# Design review: a minibinder for Macroglobulin domain-containing protein

The target is Macroglobulin domain-containing protein, from Bacteria candidate phyla.

Target sequence: MGVGVALLMLAAVASAQDGFRVTHTADRSNPGQTRINGTVFNDNRLDAVDVYVTAEALDASGKTVARGIAFVSPSIASGRSASFSATVPTMPGATSYRARVSSFRFGAGLQSP

Starting binder sequence: PRIKLVNMPDDPKLMERAMAVVRKYATDPDDEVVILYDKEDDAAIIAIFDPHTGELLTPTIDL

Structure prediction before any mutation:
Amino acid sequence: MGVGVALLMLAAVASAQDGFRVTHTADRSNPGQTRINGTVFNDNRLDAVDVYVTAEALDASGKTVARGIAFVSPSIASGRSASFSATVPTMPGATSYRARVSSFRFGAGLQSP
Amino acid sequence: PRIKLVNMPDDPKLMERAMAVVRKYATDPDDEVVILYDKEDDAAIIAIFDPHTGELLTPTIDL
Repeated sequence: MGVGVALLMLAAVASAQDGFRVTHTADRSNPGQTRINGTVFNDNRLDAVDVYVTAEALDASGKTVARGIAFVSPSIASGRSASFSATVPTMPGATSYRARVSSFRFGAGLQSP
Repeated sequence: PRIKLVNMPDDPKLMERAMAVVRKYATDPDDEVVILYDKEDDAAIIAIFDPHTGELLTPTIDL
């Protein structure tokens, strides 16, 4: 009935945790360091404060073989987004990458009219 | 070094281990260090940046 349509939409979703969506791309042009560039979308109803991302390199078995962290923004208003760039050591066995919000706080007084 | 602690638990042994890494690798008073505790991985991740270039001085270190 609608199953095929839902499967296509799953290909577009990178990560959805704690009311955040994170998209990313990997730039492996530097042989020693992989740059993970992406965007954090704040789908929460509150502003997010002091937002950090952990980026991970995964091997073929899904094991994390390297990590990087990035500061995203001091504030991402509800419904808004911010870009980030994290550096992850390049590992020969890395076949994929993921990125997720790994630290934030809600900002009670940061909502705009 | 200039140290930012992010999401660090109240765990004196973990803090001591993290500071030992910082003392070993972040020897310049202007080095920038972020120590982030990642709850999903249950690990402290230490990143040490050159303040002039913003690049990692060493690969990240997990505790």

All structures and effects on binding described here are computed, and none has been tested by experiment.

## 1. Ile45 to Leu

According to the structural model, changing binder Ile45 to Leu decreases binding relative to the starting design. Either side chain on the third strand rests against target Arg67 and Ile69, but with leucine present, binder Leu36 loses contact with Ile69. Since the isomers differ only in branching, shape probably matters here as well as hydrophobicity. Ile45 stays.

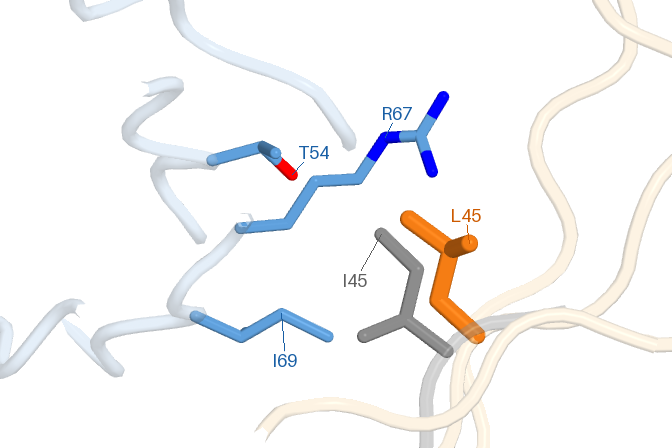
Binder Ile45 to Leu, with the old side chain in gray, the new one in orange, and target Thr54, Arg67 and Ile69 in blue. In every panel, a dashed line is a polar contact in that particular model; the discussion ignores those that don't recur across predictions.

## 2. Asn7 to Tyr

Here Asn7 to Tyr sharply lowers predicted binding. The asparagine, in a binder loop, only grazes target Ser102 and Ser103, yet the tyrosine candidate cannot be placed reliably on the target. The ring may be too bulky, though no dependable structure shows this. Asn7 is retained.

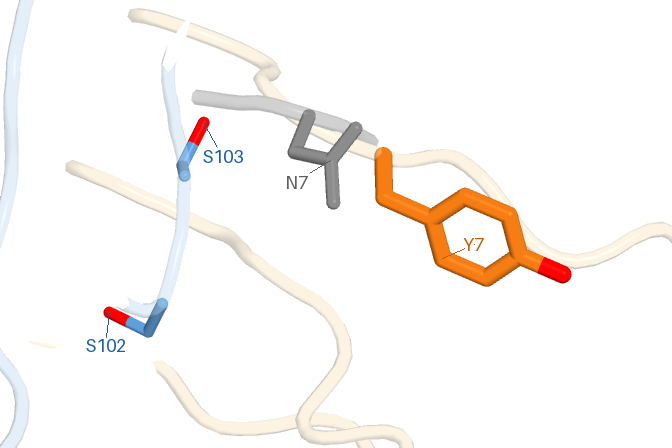
Binder Asn7 to Tyr beside target Ser102 and Ser103.

## 3. Pro59 to Ser

All told, the Pro59 to Ser candidate is predicted to bind more weakly. Serine sits against target Pro89, which the proline hardly reaches, so the contacts do not explain the loss. Proline restricts backbone motion and may help hold this binder loop in shape. The substitution is dropped.

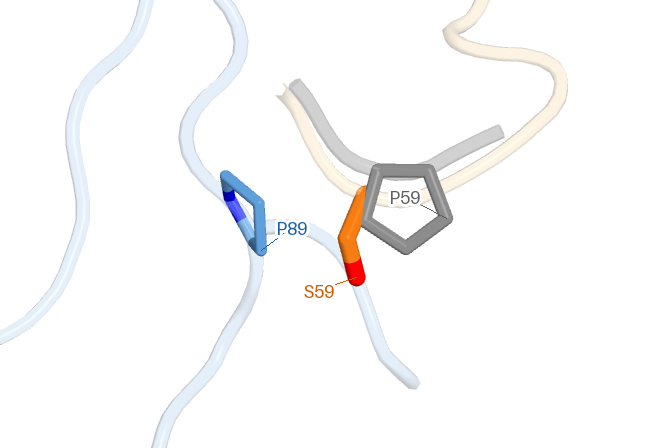
Binder Pro59 to Ser next to target Pro89.

## 4. Val6 to Tyr

The Val6 to Tyr variant is expected to bind far less tightly than the best design so far, still the starting sequence. Valine on the binder's first strand lies against target Tyr52, while the variant has no trustworthy bound arrangement. A compact side chain plausibly fits where a second aromatic ring cannot. Val6 stays.

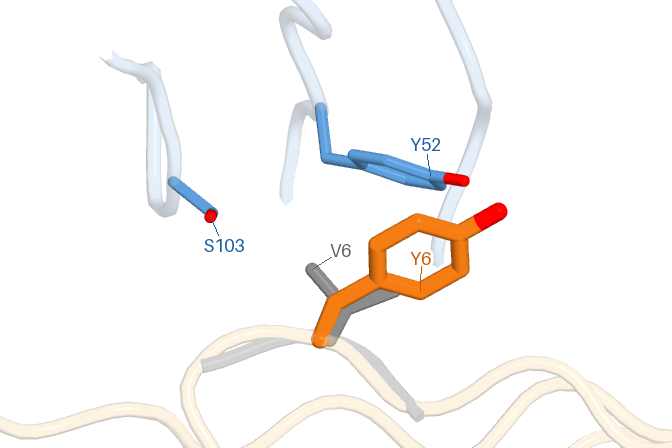
Binder Val6 to Tyr, with the variant laid onto the earlier design's pose, near target Tyr52 and Ser103.

## 5. Asp38 to Lys

As a result of Asp38 to Lys, predicted affinity decreases steeply. Aspartate on the binder's second strand hydrogen-bonds to target Thr54 and forms a salt bridge with target Arg100. With lysine, the binder's placement becomes uncertain, probably because a longer, positive side chain now faces the arginine. The candidate is set aside.

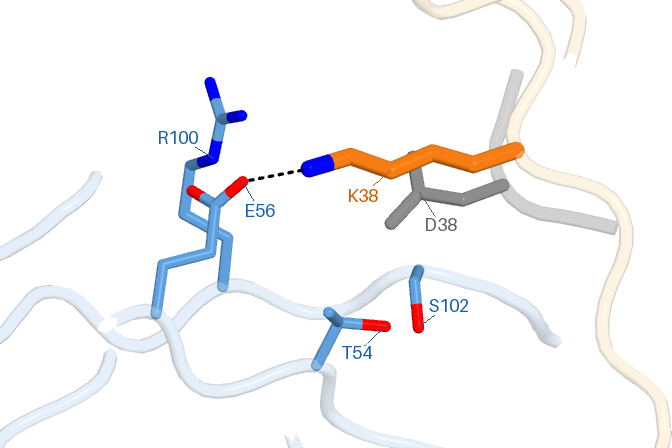
Binder Asp38 to Lys among target Thr54, Glu56, Arg100 and Ser102.

## 6. Tyr37 to His and Asp38 to Asn

If the binder takes on Tyr37 to His and Asp38 to Asn, its engagement with the target is predicted to be severely impaired. Of these second-strand neighbors, Tyr37 has no consistent target contact, whereas Asp38 engages target Thr54 and Arg100. The candidate yields no reliable complex. Asparagine keeps aspartate's size without its charge, which suggests that the charge matters, but the histidine could also be responsible. Neither substitution is kept.

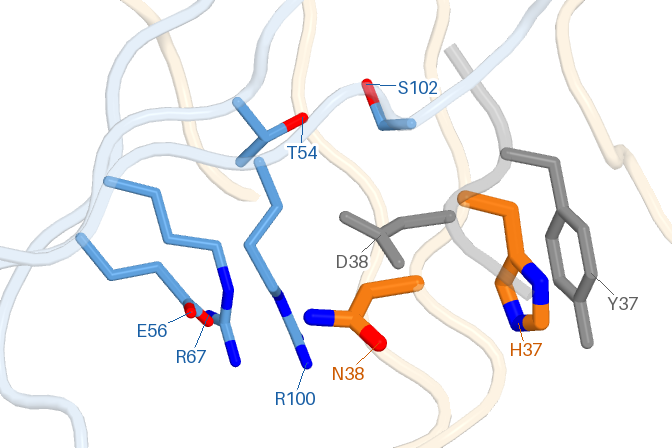
Binder Tyr37 to His and Asp38 to Asn, with target Thr54, Glu56, Arg67, Arg100 and Ser102.

## 7. Thr60 to Tyr

According to the model, Thr60 to Tyr decreases binding. The loop threonine hydrogen-bonds to the backbone of target Arg67. Tyrosine also hydrogen-bonds to that residue and spreads over target Ala66, Arg67 and Pro89. However, binder Asp38 loses its hydrogen bond to target Thr54, and binder Glu55 its salt bridge to target Arg35. Accommodating the ring seems to disturb the wider interface, and Thr60 stays.

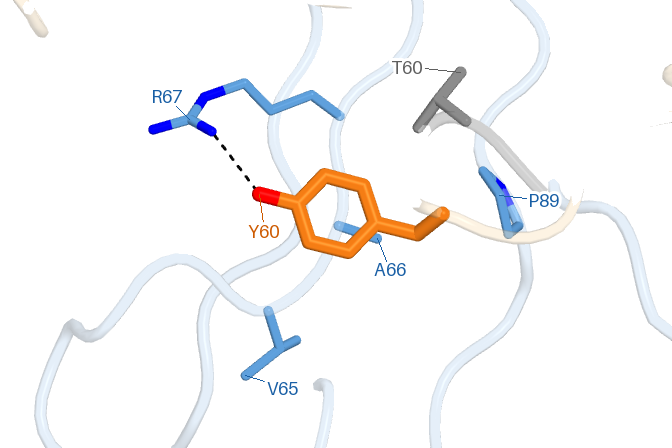
Binder Thr60 to Tyr, with the old binder laid onto the new pose, near target Val65, Ala66, Arg67 and Pro89.

## 8. Leu56 to Met

Here Leu56 to Met lowers computed binding. Leucine rests on target Thr87, while the more flexible methionine finds no stable partner, so leucine may anchor this binder loop. Elsewhere, binder Val34 gains contact with target Tyr52, but binder Asp38 loses its bond to target Thr54 and sits near the like charge of target Glu56. Binder Glu55 also parts from target Arg35. Leu56 is retained.

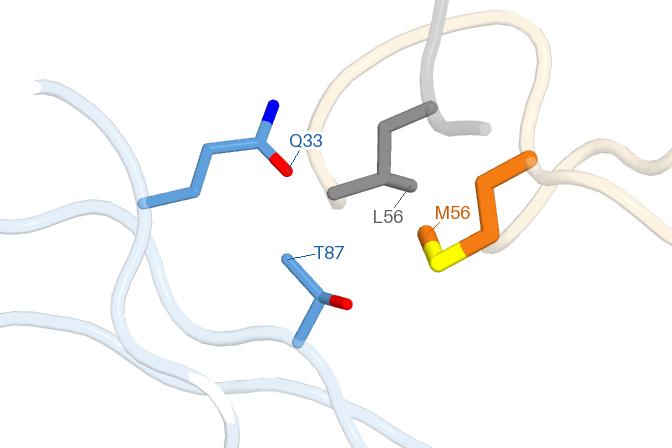
Binder Leu56 to Met beside target Gln33 and Thr87.

## 9. Asp62 to Glu

All told, the Asp62 to Glu candidate is predicted to bind more strongly. This fourth-strand residue keeps its salt bridge with target Arg67 and now also lies against it, presumably thanks to the extra methylene. Binder Thr60 likewise settles against Arg67, and binder Leu56 gains a backbone hydrogen bond with target Gln33 and contact with target Pro89. The salt bridge from binder Glu55 to target Arg35 disappears, so it seems dispensable. Glu62 is carried forward.

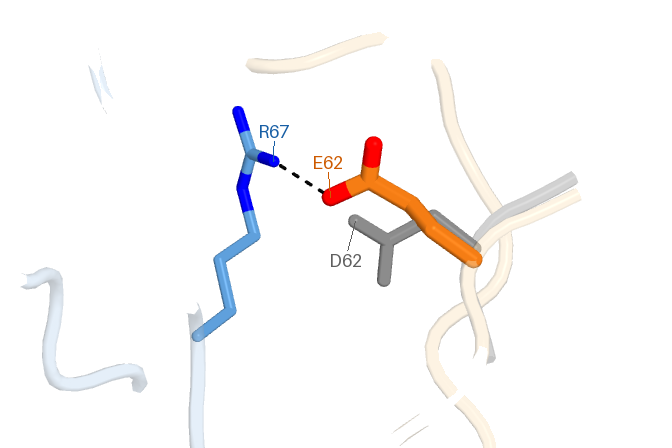
Binder Asp62 to Glu alongside target Arg67.

## 10. Ala43 to Val

The Ala43 to Val variant is modeled to bind more tightly than the best design so far. Alanine on the third strand makes no lasting contact, whereas valine reaches target Arg67. Binder Glu62 also gains a hydrogen bond to that arginine's backbone. Arginine has a hydrocarbon stem beneath its charged tip, which may explain why a small nonpolar neighbor suits it. Val43 joins Glu62 in the design.

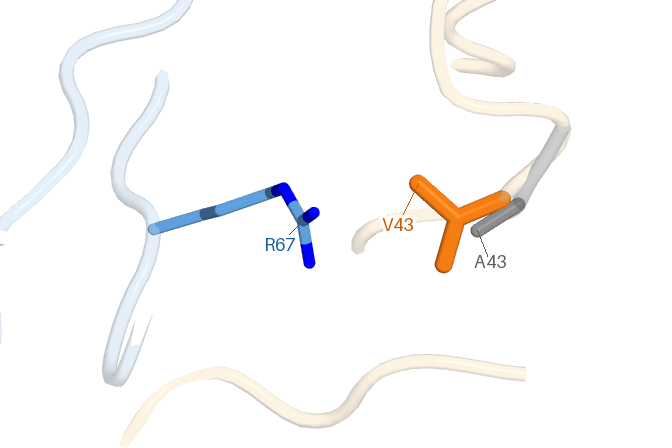
Binder Ala43 to Val alongside target Arg67.

## 11. Glu40 to Ile and Phe49 to Tyr

As a result of Glu40 to Ile and Phe49 to Tyr, predicted affinity increases. At binder loop position 40, isoleucine gives up the salt bridge to target Arg100 but remains packed against it. On the third strand, phenylalanine only brushes target Ile69, while tyrosine, with its added hydroxyl, hydrogen-bonds to that residue's backbone. Binder Leu56 loses its bond to target Gln33, and binder Thr60 its packing against target Arg67. Neither substitution can be credited alone, and both are carried forward.

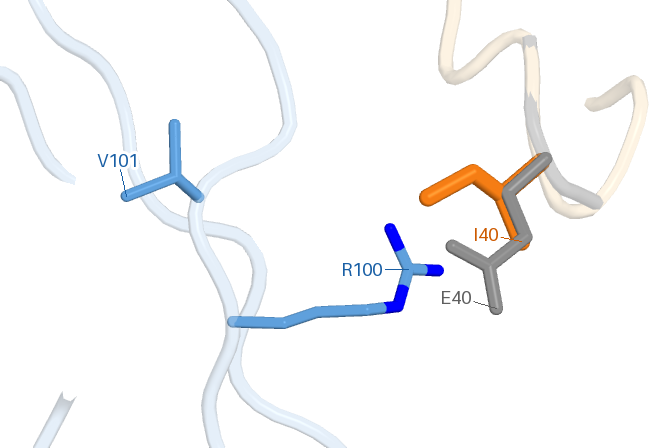
Binder Glu40 to Ile near target Arg100 and Val101.

## 12. Val43 to Ala

If the binder takes on the reversion Val43 to Ala, its engagement is expected to fall below that of the best design so far. Position 43 loses contact with target Arg67, and binder Asn7 loses the hydrogen bonds it by now makes to target Ser103 and the Ser102 backbone. Renewed contacts from binder Leu56 and Thr60 apparently do not compensate. This supports a contribution from valine's packing, and Val43 stays.

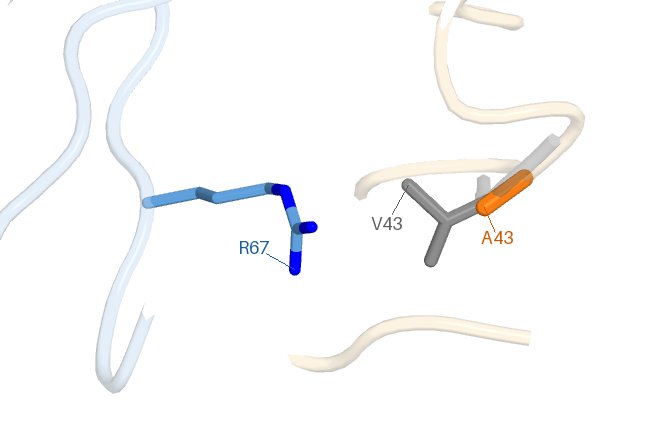
Binder Val43 to Ala next to target Arg67.

## 13. Val43 to Asp

According to the structural model, Val43 to Asp greatly decreases binding. Aspartate trades packing against target Arg67 for a salt bridge, and binder Asp38 also pairs with that arginine, while binder Asn7 loses its bonds to target Ser102 and Ser103. With binder Asp41 and Glu62 already around Arg67, another acid may cost more in repulsion and lost hydration than it returns. Valine is retained.

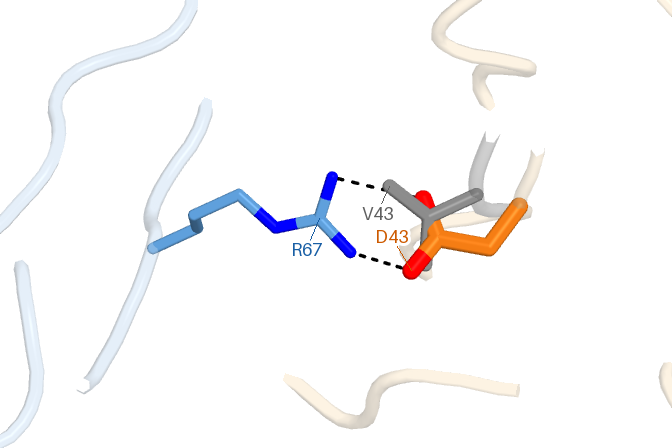
Binder Val43 to Asp next to target Arg67.

## 14. Val34 to Trp

Here Val34 to Trp keeps predicted binding about steady. Valine on the second strand touches target Ile69, and tryptophan extends that coverage to target Tyr52 and Phe71. Binder Leu56 gains contacts with target Gln33 and Pro89, but binder Asn7 loses its bonds to target Ser102 and Ser103. The gains and losses may cancel, and Val34 stays.

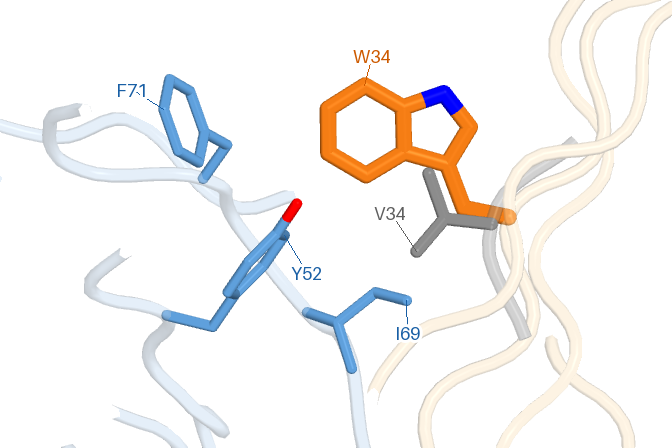
Binder Val34 to Trp among target Tyr52, Ile69 and Phe71.

## 15. Ala47 to Met

All told, the Ala47 to Met candidate is predicted to bind much more weakly. Alanine on the third strand sits against target Ile69, and methionine touches target Gly68 as well. Binder Thr60 gains packing, but binder Val34 separates from target Ile69, and binder Pro59 from target Pro89. The longer side chain probably acts as a wedge in a close-fitting spot. Ala47 is retained.

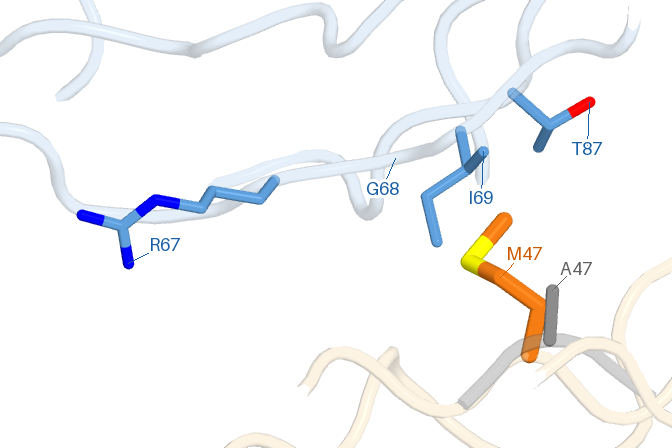
Binder Ala47 to Met with target Arg67, Gly68, Ile69 and Thr87.

## 16. Lys4 to Ile

The Lys4 to Ile variant is expected to bind about as tightly as the best design so far. Both side chains on the binder's first strand merely skim target Tyr52, so the position seems too peripheral for this exchange of charge for hydrophobicity to matter. Lys4 stays.

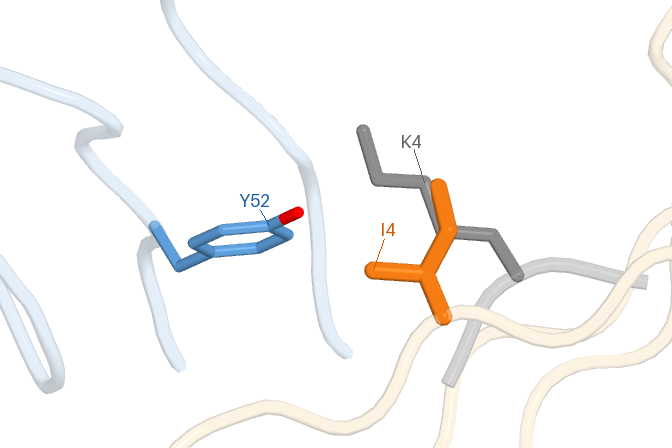
Binder Lys4 to Ile near target Tyr52.

## 17. Asp41 to Trp

As a result of Asp41 to Trp, computed affinity drops sharply. The loop aspartate forms salt bridges with target Arg67 and Arg100, despite lying near negatively charged target Glu56. Tryptophan lies against Glu56 and Arg67 and hydrogen-bonds to Glu56, but cannot pair charges. Binder Ala47 also loses target Ile69, while binder Leu56 and Thr60 gain contacts. The lost salt bridges likely outweigh these additions, and Asp41 stays.

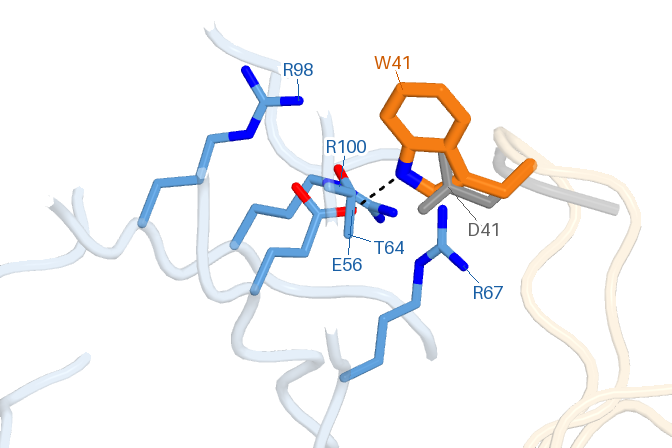
Binder Asp41 to Trp among target Glu56, Thr64, Arg67, Arg98 and Arg100.

## 18. Ile45 to Met and Leu56 to Phe

If the binder takes on Ile45 to Met and Leu56 to Phe, its engagement is predicted to be greatly impaired. Met45 keeps isoleucine's contacts with target Arg67 and Ile69 and adds target Thr54. Phe56 leaves target Thr87 for target Ile69 and Ala70. Meanwhile, binder Val34 loses Ile69, and binder Pro59 loses target Pro89. Crowding around Ile69 is a plausible cause, though the effects cannot be separated. Neither substitution is kept.

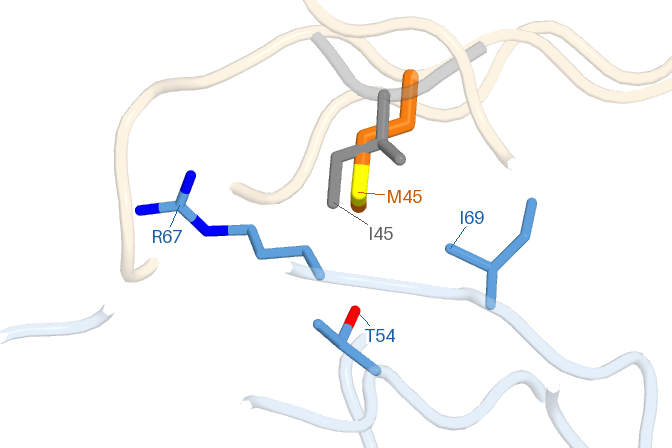
Binder Ile45 to Met with target Thr54, Arg67 and Ile69.

## The resulting design

The best design overall is candidate 11, which carries Glu40 to Ile, Ala43 to Val, Phe49 to Tyr and Asp62 to Glu. It is predicted to bind far better than the starting design, and its interface is modeled with confidence.

Final binder sequence: PRIKLVNMPDDPKLMERAMAVVRKYATDPDDEVVILYDKIDDVAIIAIYDPHTGELLTPTIEL

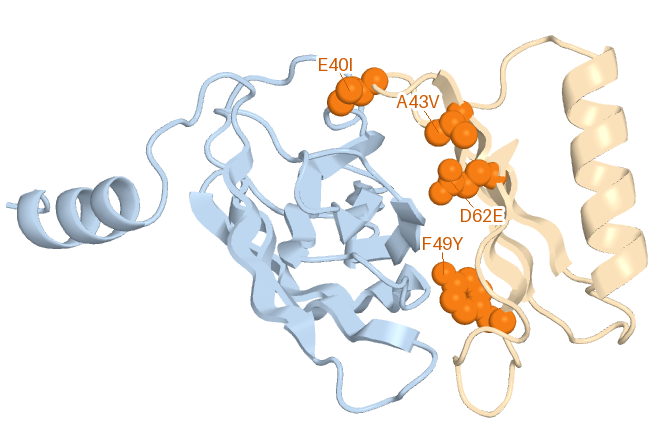
The whole final complex, with the target in pale blue, the binder in pale orange and the side chains that differ from the start as orange spheres.

## What this target wants from a binder

The predictions favor a mix of acidic and nonpolar side chains around target Arg67 and Arg100. Binder Asp38, Asp41 and Glu62 supply the charge, with glutamate preferred over aspartate at 62, while Val43 and Ile45 supply branched packing surfaces. Binder Ile40 and Tyr49 are favored together, with their separate contributions unknown.

Over target Tyr52 and Ile69, the favored surface is hydrophobic and closely fitted, formed by binder Val6, Val34, Leu36, Ile45 and the small Ala47. Position 34 tolerates tryptophan without predicted benefit. In the binder's loops, the models favor Asn7 by target Ser102 and Ser103, Leu56 on target Thr87, Pro59 on target Pro89, and Thr60 bonded to the target Arg67 backbone.

The predictions argue against extra bulk at binder positions 6, 7, 47 and 60, replacing the acids at 38 and 41, or adding one at 43. Even conservative swaps at 45 and 56 are disfavored, as are new local contacts that come at the expense of the fit across the rest of the interface.